The target is a DUF3158 family protein from Marinobacter.

Target sequence: MADSLNINLLIPFKDNSGARRNLYKAEIEKFRAQLDARASEIGDDLATIFGDNFELAISSRSDGTTRKYFWRFRSSKRDRKYVRLAAVSIQDYLRSLDREEMRHLKVLEEEIIYLNANLRLLKAMADSIEQSENEIAELRELAI

Starting binder: SFSFSGATNQEEAQALYLELLGRIRSDDGLSDETRAEEAEALFLAFMEAMRELTFRFARERRQ

Backbone model:
Amino acid sequence: MADSLNINLLIPFKDNSGARRNLYKAEIEKFRAQLDARASEIGDDLATIFGDNFELAISSRSDGTTRKYFWRFRSSKRDRKYVRLAAVSIQDYLRSLDREEMRHLKVLEEEIIYLNANLRLLKAMADSIEQSENEIAELRELAI
Amino acid sequence: SFSFSGATNQEEAQALYLELLGRIRSDDGLSDETRAEEAEALFLAFMEAMRELTFRFARERRQ
Repeated sequence: MADSLNINLLIPFKDNSGARRNLYKAEIEKFRAQLDARASEIGDDLATIFGDNFELAISSRSDGTTRKYFWRFRSSKRDRKYVRLAAVSIQDYLRSLDREEMRHLKVLEEEIIYLNANLRLLKAMADSIEQSENEIAELRELAI
Repeated sequence: SFSFSGATNQEEAQALYLELLGRIRSDDGLSDETRAEEAEALFLAFMEAMRELTFRFARERRQ
């Protein structure tokens, strides 16, 4: 399941130059950048898909190096919580959409769910590398 | 080189990655350097597969 995040990296403990760790980090950042770019594309396409009066936007929250994507009302006249599509607070608005609009919105929501799951996986991978680096540094300071 | 062509979704790709990584970790016939090289190759193939499953094949569901 996307939430398991039990992917362990075989941390390259014979990586004296740091080249292998840097390659892992670069690949992680490459994928993260593509996920963020796709979320941006979805957000930019909303007016084309749903019209200029569509009231929801894609918004993100950042927690350190991790970003997660949510729906959020554009207007401050609404409750602007960061939500998933199933949230009770937006259901009355969703009922105003026609069948084809809702079908398309559900497809986009599914994609955002997978984007967020991948961002969580990438954070776990990056954290595993960083934690290993920190533990090795602590060990080297202990050498007495 | 490692192949993820049998994985049809991200959960399958993750399961395959863990299985192959476990085989690399358990292979006492390999030097530490060779294990690191194989793990790196596996990681690169896994990341490519995850990108393809995320962007290319997910687009098919939108159609």

All structures and binding outcomes here are predictions from modeled complexes, not measurements.

The first mutant is Q14I/E40V. Q14, on the binder's first helix, grazes target M1, S4 and L121; E40, on its second, salt-bridges target R20 and lies against L23 and Y24. The mutant is predicted to engage the target far less tightly than the starting design, our reference. It has no reliable placement, so the contacts cannot tell us which mutation matters.

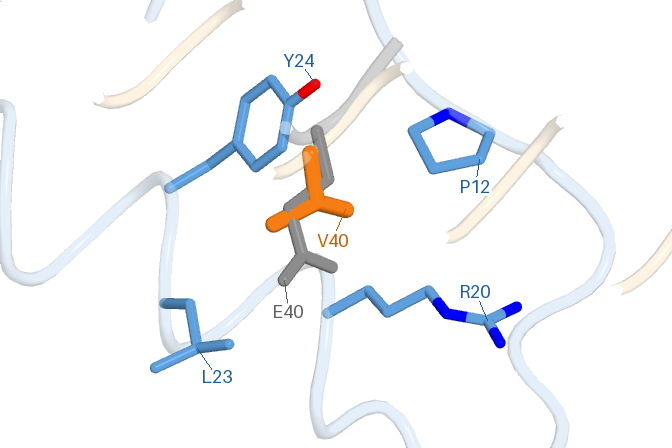
E40V near target R20, L23 and Y24, with the old side chain gray, the new one orange and target residues blue. Throughout, dashed lines are the polar contacts of just the one model drawn; the discussion ignores those that don't recur across predictions.

Q14H/R35A changes Q14 again, along with binder R35, which has no lasting partner. With these installed, the binder is expected to be much inferior. Again no convincing complex forms. Q14 is common to both mutants and may matter more than its light contacts suggest.

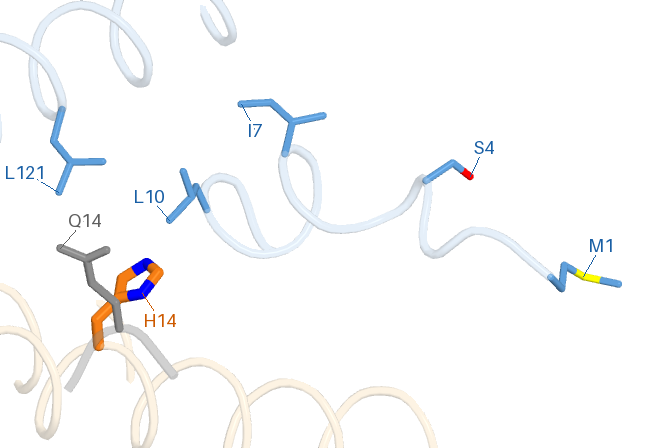
Q14H beside target M1, S4 and L121.

In D32P/R51S, D32 gives up a salt bridge to target K14, and R51 one to target E27, along with contact with F31. The predicted interface is far worse, with no settled pose. Losing two charge pairs could explain that, as could proline disturbing the helix.

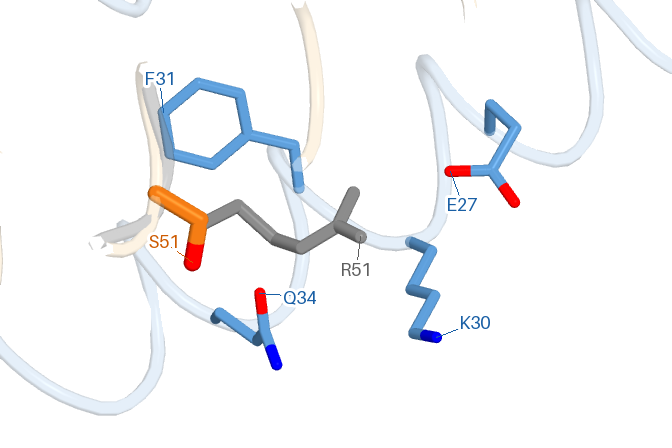
R51S, overlaid on the reference pose, with target E27, K30 and F31.

D32S/F55W removes the same bridge to K14 and enlarges F55, which rests against target F31, Q34, L35 and R38. It behaves in the model as a severely compromised binder. Its position is uncertain, leaving both the lost charge and the bulky indole under suspicion.

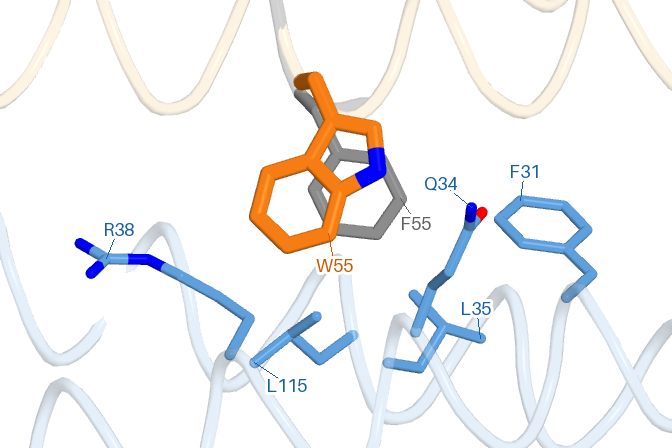
F55W among target F31, Q34, L35 and R38.

R51K/T54Y alters the partner of target E27 and, a turn along, a threonine that touches target F31 and hydrogen-bonds to N118. It is predicted to bind far more tightly and becomes the reference. K51 keeps arginine's contacts, while Y54 reaches target L35, Y114 and L115 and hydrogen-bonds to the E111 backbone. Binder F55 lets go of F31 and L35. Tyrosine probably drives the gain, covering a hydrophobic patch while anchoring its hydroxyl, though the mutations are not separated.

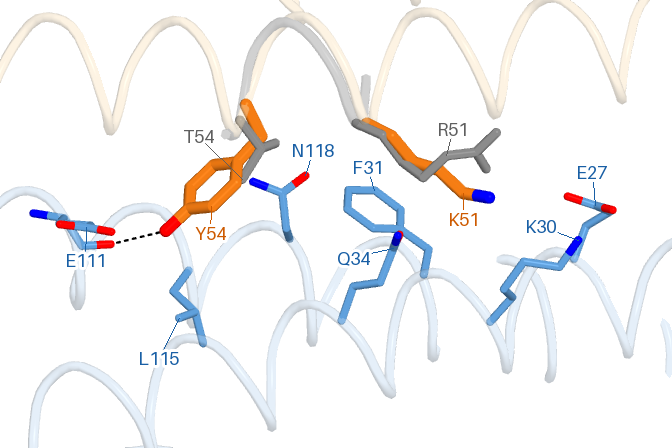
R51K/T54Y with target E27, F31, E111, L115 and N118.

R35Q/F43M changes an arginine now brushing target F13 and a ring seated against target Y24, I28 and M125. The result should be a much poorer binder. Q35 finds no regular partner, and M43 loses I28, suggesting that a flexible chain fills this hollow less well than a ring.

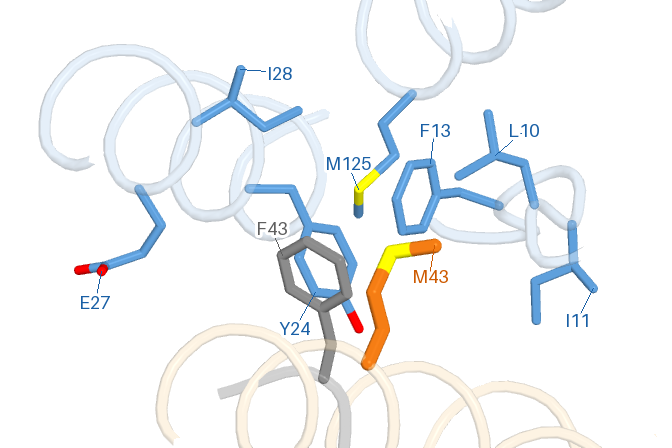
F43M with target Y24, I28 and M125.

Q10I/Y54T removes Q10's hydrogen bond to target N118 and takes tyrosine off the L35, Y114 and L115 patch. The interface is likely to be far worse. I10 touches target Y114 and T54 regains N118, but neither appears to compensate. This fits an important role for Y54, although Q10 may contribute too.

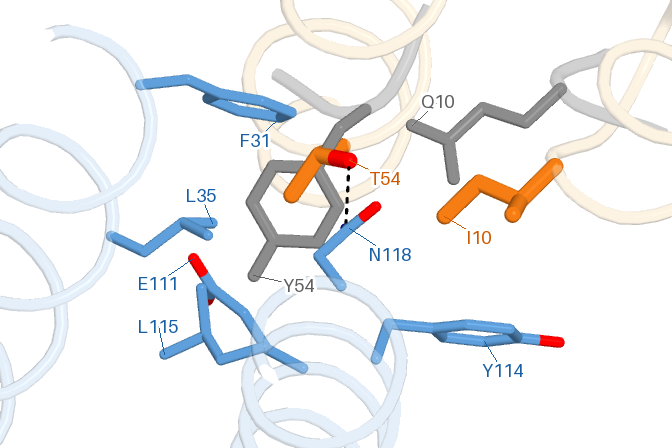
Q10I/Y54T near target L35, Y114, L115 and N118.

M50N/F57V replaces a methionine skimming target F31, N118 and L121, and a ring lying on target E110 and Y114. The modeled binder is badly compromised and cannot be placed with confidence. Both new residues are smaller and less suited to helices, which may weaken packing and fold together.

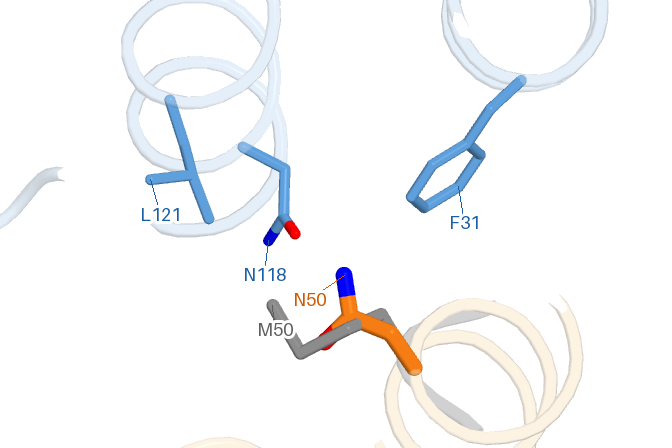
M50N facing target F31, N118 and L121.

L18K/E40V changes L18, just in reach of target L9, and revisits E40, the partner of target R20. This mutant is predicted to engage more tightly and is the new reference. V40 lies against target R20 and Y24, K18 only grazes L5 and N6, and binder R25 picks up target L10. Nonpolar packing apparently suffices at 40, which points back to Q14I in the first mutant, although the background also differs.

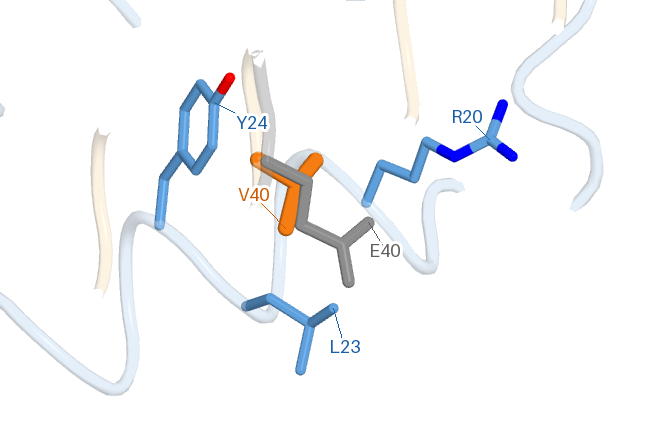
E40V against target R20, L23 and Y24.

E48M/F55L removes an acid close to target E27 and the ring now resting on target Q34 and R38. The binder is expected to be far inferior. Neither replacement holds a contact. Relieving charge repulsion ought to help, so the lost ring is the likelier cause.

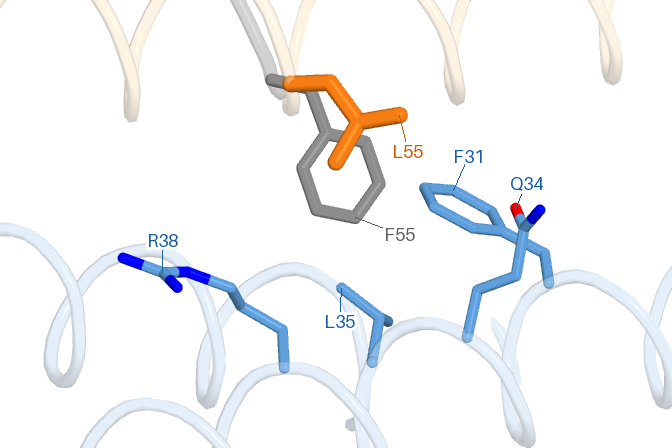
F55L near target Q34 and R38.

L21V/F43W shortens a leucine touching target N8 and L10 and enlarges the ring on target Y24, I28 and M125. The predicted interface is about equal, and the reference stands. V21 keeps only L10, while W43 retains all three partners and adds target L9. There seems to be room for a larger aromatic.

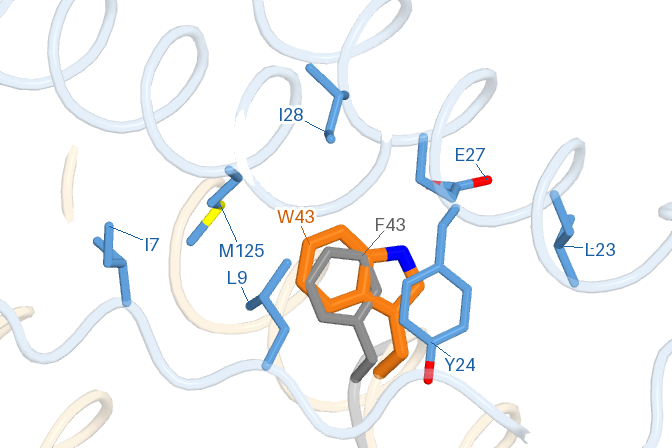
F43W with target L9, Y24, I28 and M125.

R25Y/F55R exchanges residues that contact target L10 and target Q34 and R38, respectively. It models as a much weaker binder. Y25 still meets L10, but R55 scarcely reaches Q34, and binder R62 loses its bridge to target E111. A positive charge is plausibly unwelcome beside R38.

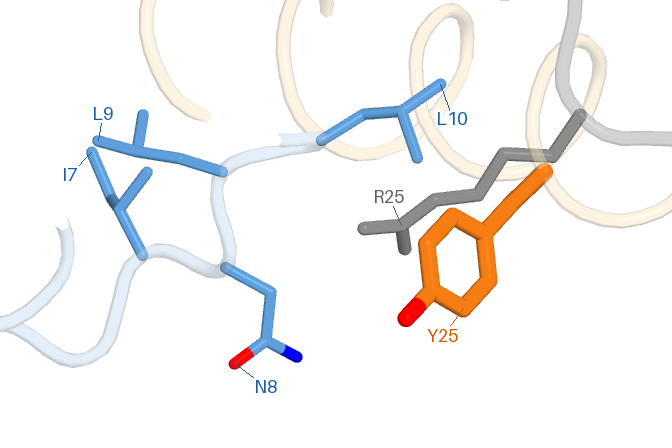
R25Y beside target N8, L9 and L10.

Y17Q/V40P alters a tyrosine lightly touching target I7 and N8 and the valine on target R20 and Y24. Predicted binding is far weaker, with no dependable pose. Proline lacks the amide hydrogen a helix needs and probably distorts this one, though Y17 may also count.

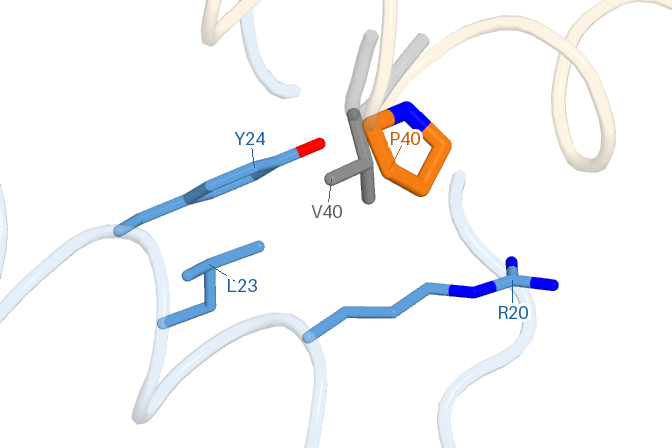
V40P near target R20, L23 and Y24.

In A36I/R62W, A36 starts against target P12 and R20, and R62 bridges target E111 while sitting near R38. With both mutations, the binder is expected to be inferior. I36 keeps only R20, and W62 reaches target I49, H104, V107 and L108. That new hydrophobic contact apparently cannot offset the lost bridge or the extra bulk at 36.

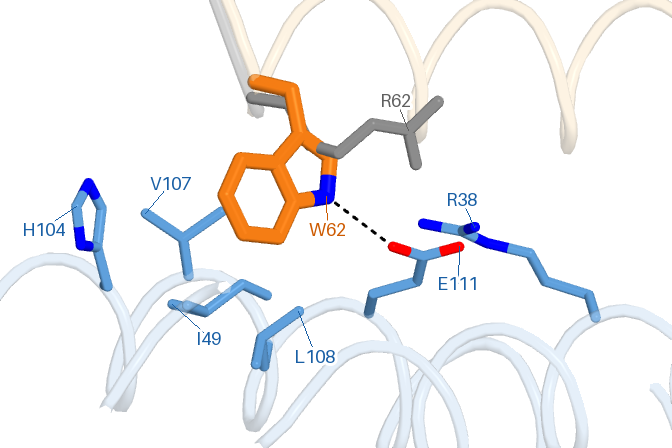
R62W with target I49, H104, V107, L108 and E111.

F55Y/F57Y adds hydroxyls to the rings on target Q34 and R38 and on target E110 and Y114. The interface is likely worse. Y55 barely meets Q34, Y57 keeps only Y114, and binder Y54 loses its bond to the E111 backbone. The hydroxyls may nudge this end of the helix out of place.

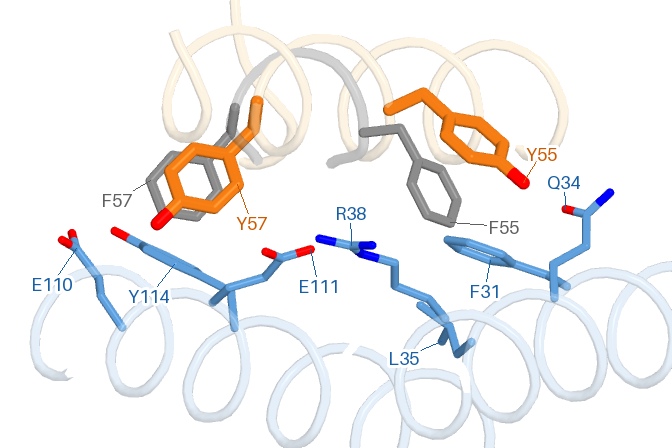
F55Y/F57Y with target Q34, R38, E110, E111 and Y114.

Q10G/E48D removes the side chain bonded to target N118 and shortens the acid near target E27. The model gives a weaker binder. G10 makes no stable contact, and D48 still sits by the like charge. As with Q10I, the missing hydrogen bond is a plausible cause.

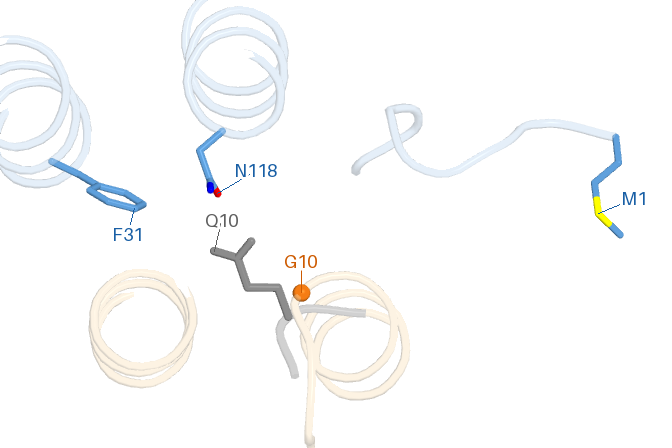
Q10G with target M1, F31 and N118.

L44K/F57Q changes a leucine against target E27 and the ring on target E110 and Y114. It is predicted to bind about as tightly as the reference, which stays. K44 touches E27 without forming a salt bridge, and Q57 disengages. The ring at 57 may be dispensable, unless lysine masks its loss.

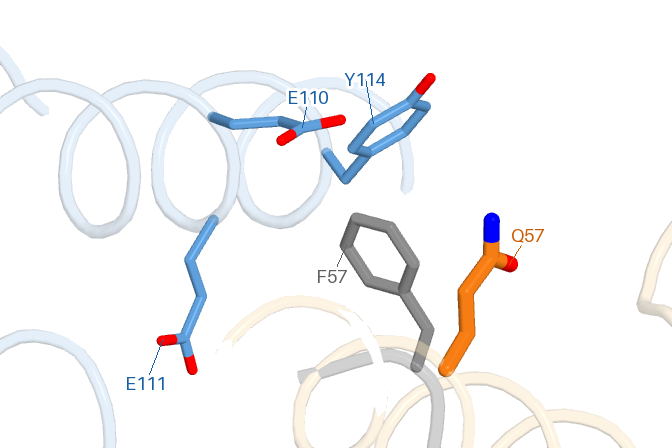
F57Q near target E110, E111 and Y114.

A39E/F43M replaces an alanine against target L10 and, again, the ring on target Y24, I28 and M125. The binder is expected to be much inferior. E39 only brushes target P12 and Y24, binder E33 loses its bridge to R20, and M43 once more misses I28. That repeated loss strengthens the case for a ring, though glutamate may also fit poorly.

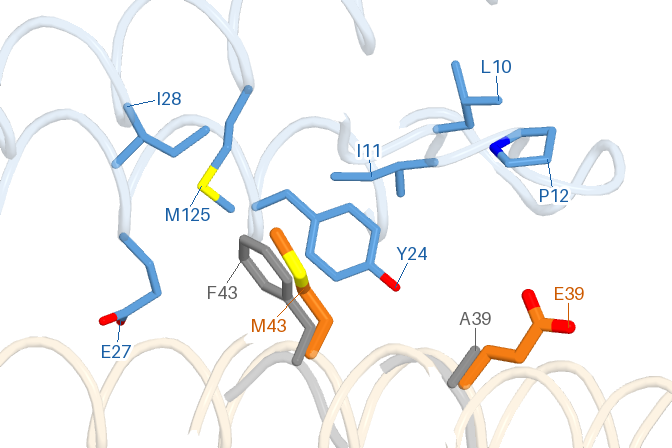
A39E/F43M with target L10, P12, Y24, I28 and M125.

The best design carries L18K/E40V/R51K/T54Y. It has a confidently modeled interface and is predicted to bind far better than the start.

Final binder: SFSFSGATNQEEAQALYKELLGRIRSDDGLSDETRAEEAVALFLAFMEAMKELYFRFARERRQ

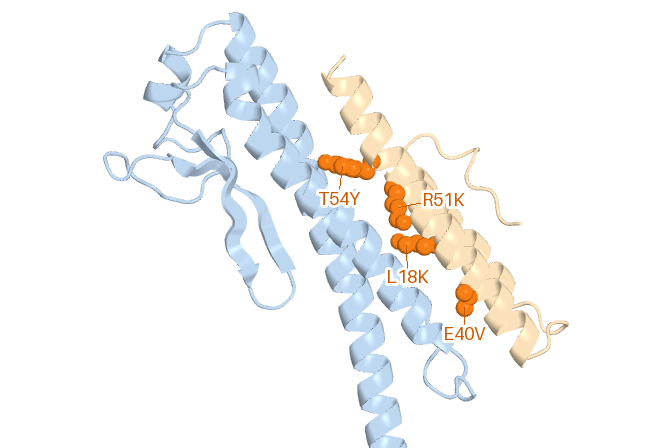
The final complex, target pale blue and binder pale orange, with side chains that differ from the start as orange spheres.

The predictions favor a binder whose second helix lays large nonpolar side chains along the target: phenylalanine or tryptophan at 43 for target Y24, I28 and M125, the untested F46 and M47 nearby, and tyrosine at 54 for target L35, Y114, L115 and the E111 backbone. Phenylalanine is preferred at 55, where every replacement appears in a weaker mutant, while 57 looks more negotiable. Small residues suit 36 and 39, and valine serves at 40.

Around this core, the models favor Q10 for target N118, a positive residue at 51 for target E27, and R62 for target E111. They argue against proline in the second helix, methionine at 43, and casual changes to binder Q14, D32 or R35. Since every mutation comes paired with another, each single-position preference remains an inference.